Substitutions in a minibinder for a GIY-YIG domain-containing protein

The target is a GIY-YIG domain-containing protein from Gammaproteobacteria.

Target sequence: MVKASLWIVYLIETDAGLYCGITTDMERRYQQHCKGTGAKFFRRAKPIRIAYTEIHPDRSRASKREYAIKQLPRKQKLALVNSASIYSQPIKRLLL

Starting binder sequence: SRQEAELRASEAMSAEQAIEAASKMLAFLDELGNRIRAARRRLAAKGKLSKEEREQYEEDKELARRLKPFLREFFRRIEEKLAAQ

This is the structural model for those sequences.
Amino acid sequence: MVKASLWIVYLIETDAGLYCGITTDMERRYQQHCKGTGAKFFRRAKPIRIAYTEIHPDRSRASKREYAIKQLPRKQKLALVNSASIYSQPIKRLLL
Amino acid sequence: SRQEAELRASEAMSAEQAIEAASKMLAFLDELGNRIRAARRRLAAKGKLSKEEREQYEEDKELARRLKPFLREFFRRIEEKLAAQ
């Protein structure tokens, strides 16, 4: 790979359910969704929080993962969300 | 050769570790950002934060500010490591 960008597969909690997408810039994309200039889904749904992210080395892997996550039942998407909270505790301790 | 196989295994483990470290860092940043945004929404809606909420909000903002230069370099190094694979 001549140029590598970190691709992020994400779940956003909204008042209309969990939304899955991909991006290389989570903060920019989240703000676009909040403004209603992002995905069409957010024209009538409000983002509440970034509930889950995971990193992939290229768009192809991220897109395949996005498709797979979109096929999951809500219970399984929530399991991904819960796994992310486990990761954040150790990193918070290391940074402090 | 043996040495080449050992090097490839070491490099593969390092790349997987880099993705895991980046994923953990991103999960932490997501939670930090969620807390800051939630505090801002409460402030906008209620006009004030409790003492505990304000202390947490100020700590979260300071942490975000201190982390910003570190994070740029951290993710840049991870991108470089993955590009070398």

All structures and outcomes described here are computed predictions, and none is a laboratory measurement.

With the starting binder as the parent sequence, what does Asn34Phe do? It is predicted to weaken binding greatly. Asn34, on binder helix 2, lies against target Arg49 and Ile50 and hydrogen-bonds to the Ile50 backbone. With phenylalanine, the binder cannot be placed reliably. The ring has no way to make that bond, which may explain the loss.

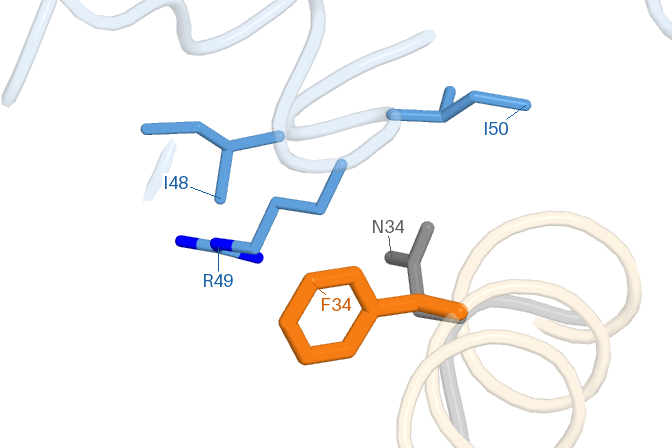
Asn34Phe laid onto the parent's pose, with the old side chain gray, the new one orange, and target Ile48, Arg49 and Ile50 blue. The close-ups each come from a single predicted structure, whose polar contacts are dashed; only those that persist from model to model count as bonds in the text.

How does Glu79His, on binder helix 3, fare? The substitution is predicted to be very damaging. Glu79 rests against target Leu6, whereas histidine hydrogen-bonds to neighboring Ser5, and binder Leu26 loses contact with target Thr53. The new bond apparently does not make up for the lost packing.

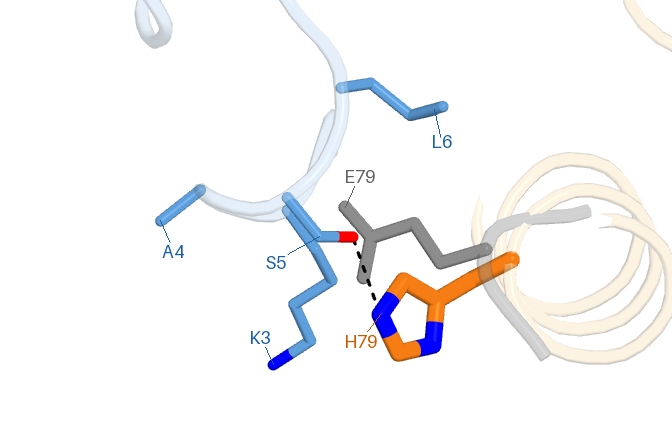
Glu79His beside target Ala4, Ser5 and Leu6.

What follows from Ser23Met on binder helix 2? Binding is predicted to be severely impaired. Ser23 hydrogen-bonds to the backbone of Ile55 in a target strand, while the methionine variant has no dependable bound arrangement. A small hydroxyl probably suits this close approach better than a long nonpolar chain.

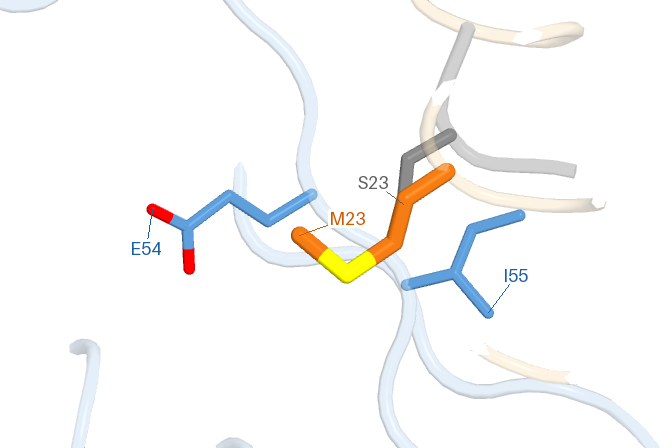
Ser23Met with target Glu54 and Ile55.

What is the effect of Ala27Thr on the same helix? It is predicted to weaken binding sharply. Ala27 only grazes target Thr53, Ala84 and Ser88, and with threonine the binder's placement becomes uncertain. Branching next to the backbone may fit poorly in this helix, though the contacts do not establish a cause.

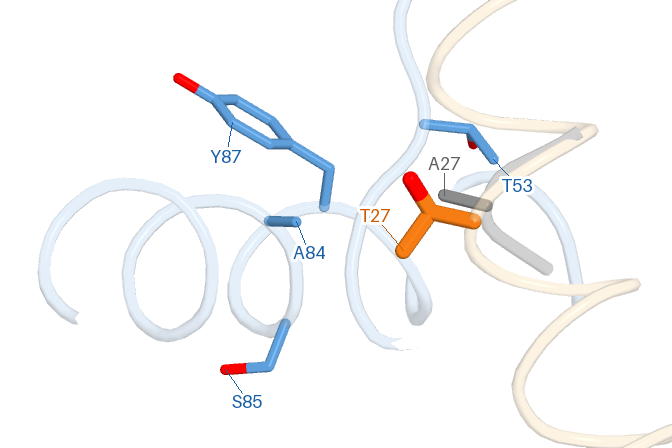
Ala27Thr near target Thr53, Ala84, Ser85 and Tyr87.

How do Leu26Phe, Leu63Ile and Glu79Arg perform together? The variant is predicted to impair binding greatly. On binder helix 2, Phe26 keeps leucine's contacts with target Ile8 and Ile55 but loses Thr53. On helix 3, residue 63 trades a faint contact with target Leu96 for one with Leu95, and residue 79 moves from target Leu6 to Val2. Binder Lys24 also leaves target Ile91. No single substitution can be blamed.

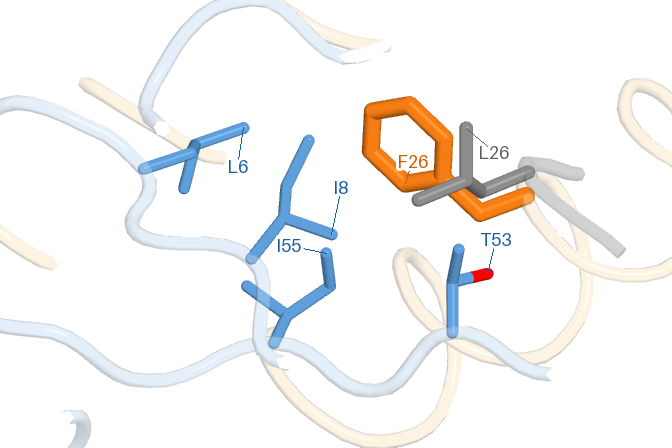
Leu26Phe among target Leu6, Ile8, Thr53 and Ile55.

What does Phe28Tyr do on binder helix 2? It is predicted to be tolerated, leaving binding about the same, and the parent sequence is retained. Phenylalanine meets Ile91, Lys92 and Leu95 on a target helix, while tyrosine keeps only Ile91. The ring's other contacts thus appear dispensable here.

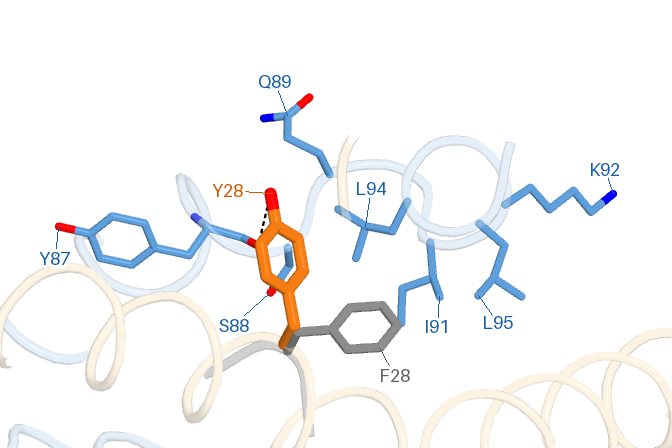
Phe28Tyr with target Ile91, Lys92 and Leu95.

What happens with Arg37Trp, farther along binder helix 2? A large weakening of binding is predicted. Arg37 forms a salt bridge with target Glu27 and leans on Tyr30, whereas tryptophan meets target Arg93 in a shifted pose. Binder Ser23 loses its hydrogen bond, and binder Lys24 and Phe28 part from target Ile91 and Lys92, respectively. The charge pair may help hold this parent in position.

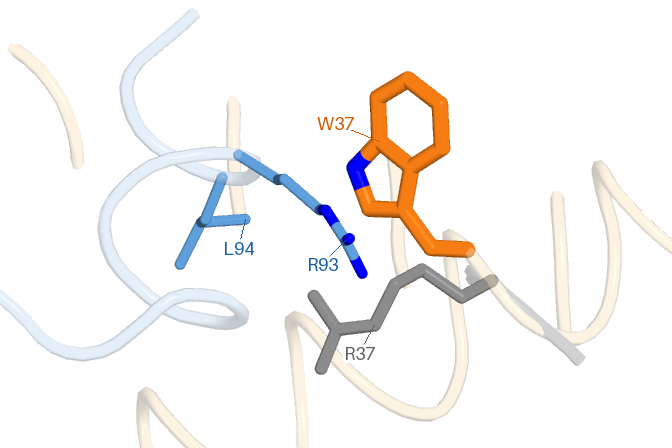
Arg37Trp near target Arg93 and Leu94, with the old binder laid onto the new pose.

How does the binder respond to Glu79Ile? This substitution is predicted to impair binding. Isoleucine preserves glutamate's contact with target Leu6 and adds Ala4 in the same loop, so the contacts do not explain the result. Touching more of the target is not necessarily a gain.

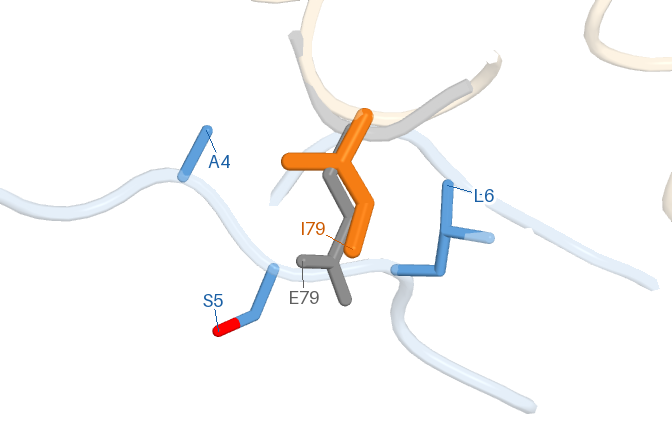
Glu79Ile beside target Ala4, Ser5 and Leu6.

What comes of combining Leu26Tyr, Ala27Trp and Arg37Phe on binder helix 2? The combination is predicted to be highly damaging. In the parent sequence, Leu26 sits against target Ile8, Thr53 and Ile55, Ala27 skims the surface, and Arg37 pairs with target Glu27. The variant cannot be positioned with confidence. Crowding by the rings and loss of the charge are both plausible causes.

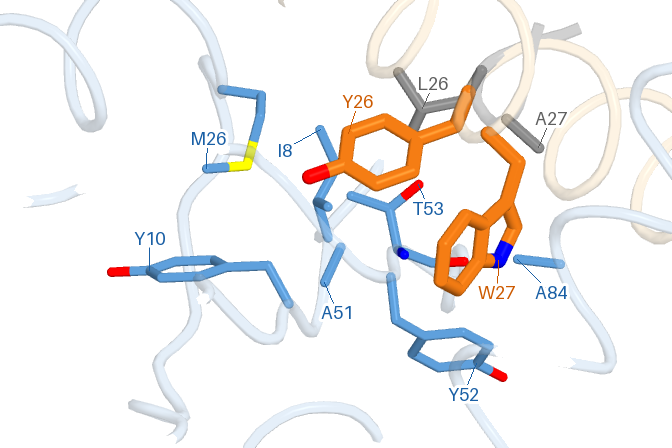
Leu26Tyr and Ala27Trp laid onto the parent's pose, near target Ile8, Tyr52, Thr53 and Ala84.

What about Lys24Ser, Leu26His and Phe28Trp on that helix? Together they are predicted to weaken binding greatly. Lys24 lies along target Tyr87 and Ile91, but serine scarcely reaches Ile91. His26 retains leucine's partners and adds target Met26, while Trp28 retains those of phenylalanine. Elsewhere, binder Ala22 and Leu63 gain contacts, and binder Asp30 loses its packing against target Thr53. Shortening residue 24 or placing polar histidine among nonpolar side chains could be costly, but neither is tested alone.

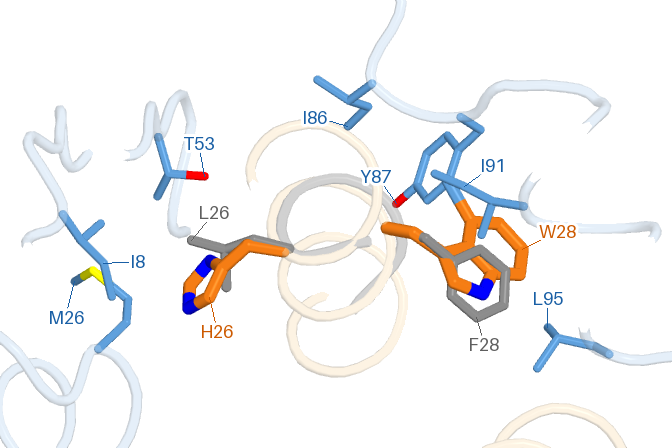
Phe28Trp and Leu26His with target Ile8, Met26, Thr53, Ile91 and Leu95.

How does Ala27Arg fare on binder helix 2? It is predicted to strengthen binding greatly, and the variant becomes the parent sequence. Where alanine hardly reaches the target, arginine lies against Tyr52 and Ala84 and hydrogen-bonds to Tyr52 and the Thr53 backbone. Binder Leu63 gains target Leu95, although binder Lys24, Phe28 and Asp30 each lose some packing. A long, flexible chain with a hydrogen-bonding tip seems to fit this site in a way that threonine and tryptophan may not.

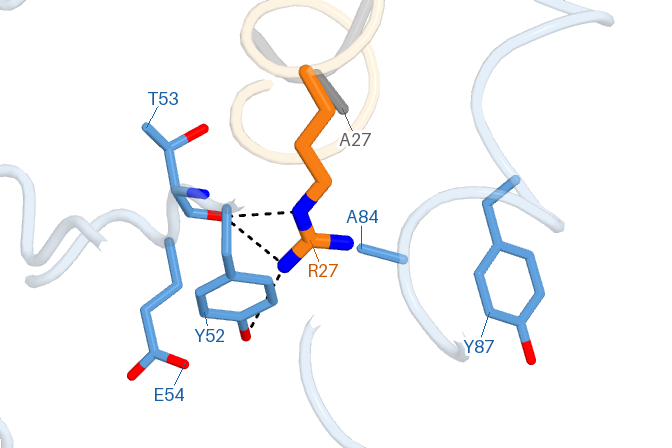
Ala27Arg among target Tyr52, Thr53 and Ala84.

With Arg27 in place, what does Asn34Met do to the binder? It is predicted to impair binding severely. Asn34 still touches target Arg49 and Ile50 and bonds to the Ile50 backbone, while methionine leaves the complex without a reliable arrangement. Since a flexible chain fares poorly just as a ring does, the missing polar amide is a likely cause.

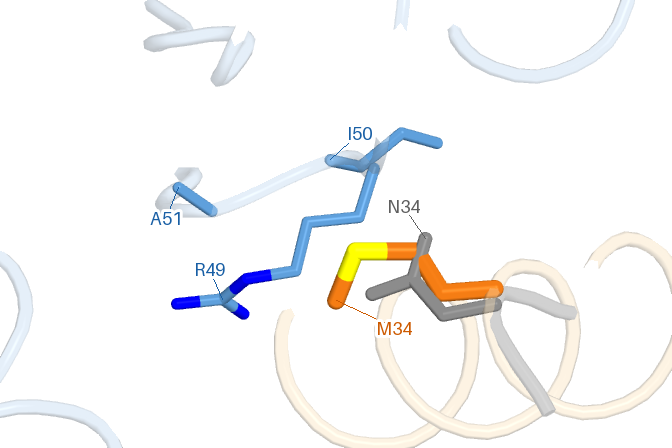
Asn34Met laid onto the parent's pose, beside target Arg49, Ile50 and Ala51.

What is the joint effect of Ala22Gly, Arg66Gln and Phe75Tyr? They are predicted to improve binding, and all three enter the parent sequence. On binder helix 2, residue 22 only brushes target Ile55 before and after. On helix 3, Gln66 settles against target Leu95, which arginine only grazed, and Tyr75 keeps phenylalanine's contacts with target Leu6 and Ile55. These small differences do not reveal which substitution matters.

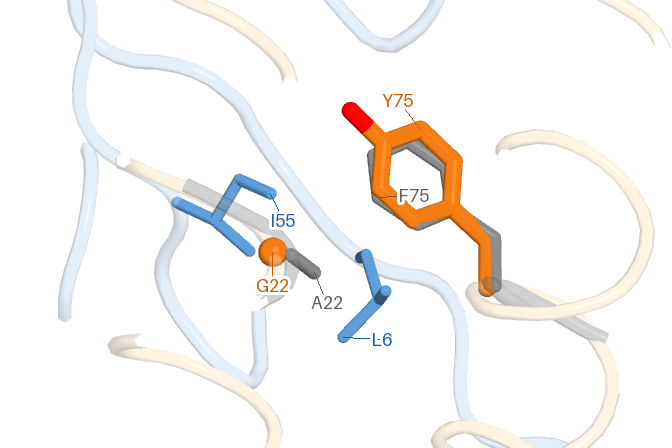
Phe75Tyr and Ala22Gly with target Leu6 and Ile55.

How does a binder carrying Leu26Tyr, Phe28Val and Leu82Glu compare? The set is predicted to weaken binding and is not kept. Tyr26 holds leucine's contacts and adds target Met26, including a backbone hydrogen bond. Glu82, on helix 3, keeps target Pro57, loses Ala4 and forms a salt bridge with Arg61. However, Val28 exchanges the ring's contacts with target Ile86, Ser88 and Ile91 for Leu94, and binder Met25 loses target Ile91. Lost nonpolar packing may outweigh the new polar bonds.

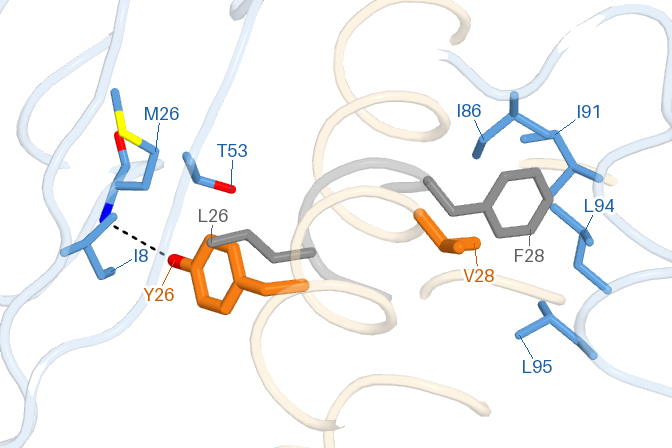
Leu26Tyr and Phe28Val with target Ile8, Met26, Ile86, Ile91 and Leu94.

What results from Lys24Tyr, Asp30Leu and Asn34Leu on binder helix 2? The variant is predicted to be very damaging to binding. In the parent sequence, Lys24 shares a backbone-to-backbone hydrogen bond with target Tyr87, Asp30 bonds to target Thr53, and Asn34 to the backbone of target Ile50. No trustworthy placement emerges for the variant. Leucine side chains cannot supply the latter two bonds, which probably contributes, though the tyrosine may also matter.

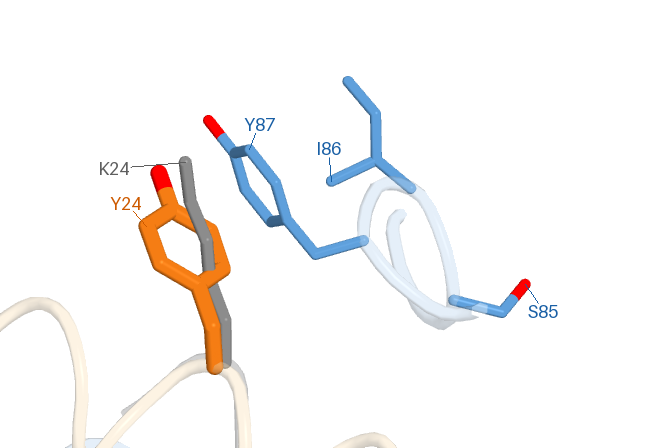
Lys24Tyr beside target Ser85, Ile86 and Tyr87.

What happens when Gln66Arg restores the binder's starting residue? The reversal is predicted to be tolerated, with binding essentially unchanged, so Gln66 stays. Both residues contact target Leu95, and arginine also hydrogen-bonds to its backbone without evident benefit. This suggests that the earlier joint gain owes more to Ala22Gly, Phe75Tyr or both.

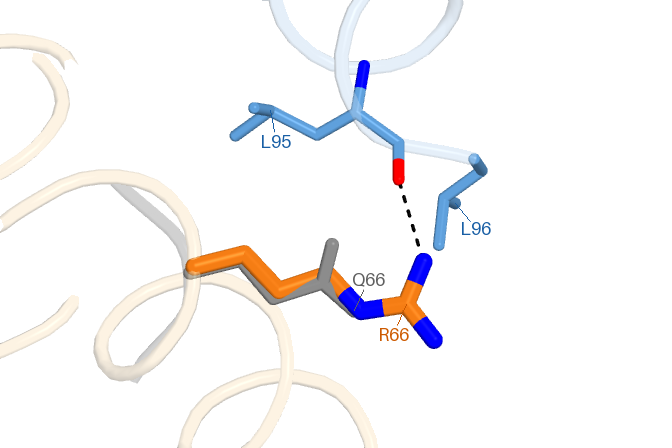
Gln66Arg near target Leu95 and Leu96.

How does Asn34Phe behave in the current parent sequence? It is predicted to impair binding, though less severely than in the starting binder. Phenylalanine stays against target Arg49 but loses both the packing and the hydrogen bond with Ile50. Binder Arg37 leaves target Tyr30, while binder Gln66 gains a bond to the backbone of target Leu95. The substitutions kept so far may cushion the loss, but asparagine remains preferred.

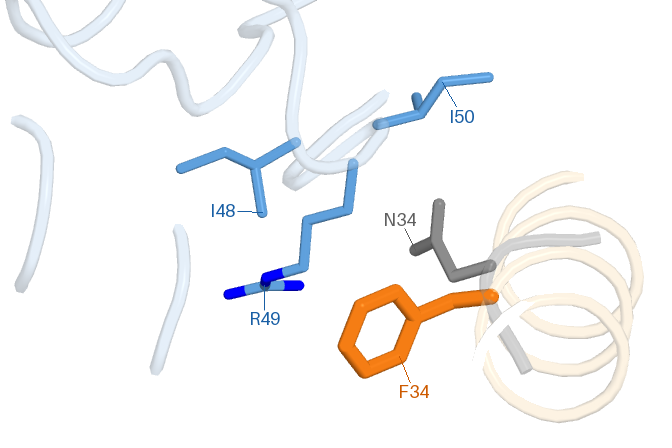
Asn34Phe with target Ile48, Arg49 and Ile50.

What does Glu6Phe do on binder helix 1? It is predicted to be advantageous and joins the parent sequence. Both side chains touch Leu94 on a target helix, so the partner is unchanged. An aromatic ring is probably a better match for that nonpolar leucine than a charged carboxylate, which favors water.

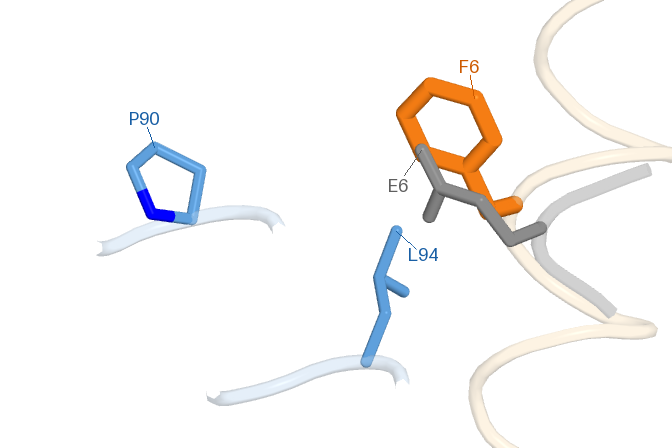
Glu6Phe beside target Pro90 and Leu94.

What is the effect of Leu63Asp on binder helix 3? It is predicted to be neutral, and Leu63 is retained. Leucine contacts target Lys92, Leu95 and Leu96, while aspartate gives up Leu95 and adds a salt bridge to Lys92. Binder Arg2, Phe6 and Met25 pick up target Leu95, but binder Lys24 loses its hold on target Ser85 and Tyr87. The gains and losses appear to cancel.

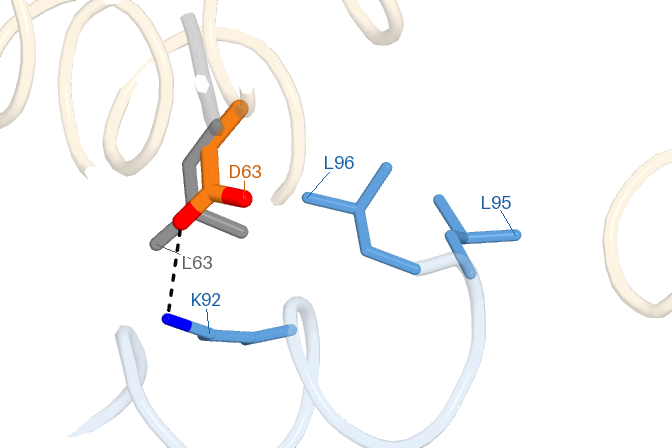
Leu63Asp with target Lys92, Leu95 and Leu96.

The best design overall carries Glu6Phe, Ala22Gly, Ala27Arg, Arg66Gln and Phe75Tyr. It has a confidently modelled interface and is predicted to bind far better than the starting binder.

Final binder sequence: SRQEAFLRASEAMSAEQAIEAGSKMLRFLDELGNRIRAARRRLAAKGKLSKEEREQYEEDKELARQLKPFLREFYRRIEEKLAAQ

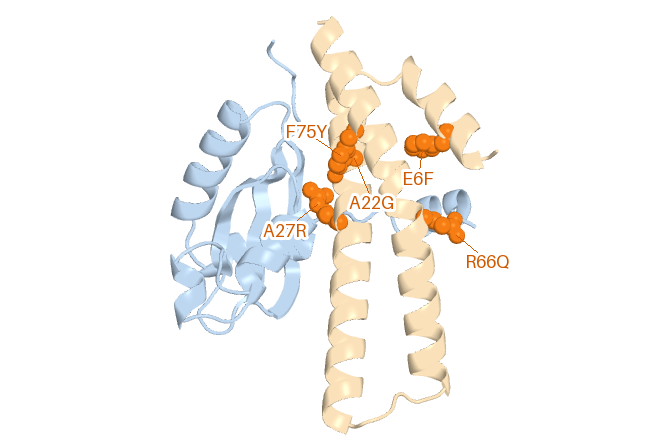
The whole final complex, with the target pale blue, the binder pale orange, and side chains that differ from the start as orange spheres.

Against this target, the predictions favor a binder whose helix 2 offers hydrogen bonds to the target's strands. Binder Ser23, Arg27 and Asn34 reach the backbones of target Ile55, Thr53 and Ile50, respectively, and binder Asp30 also bonds to target Thr53. Arginine at 27 brings the largest predicted gain, while the small polar residues at 23 and 34 are worth preserving.

Around these bonds, the predictions favor nonpolar packing: binder Leu26 against target Ile8 and Ile55, and aromatic rings at binder positions 28, 75 and 6 against target Ile91, Leu6 and Leu94, respectively. Binder Arg37 and Glu79 are preferred to the replacements tried, whereas positions 63 and 66 allow some latitude. The predictions argue against threonine at binder position 27, tryptophan at 37, and nonpolar side chains at 23 or 34, where the target's backbone calls for a hydrogen-bonding partner.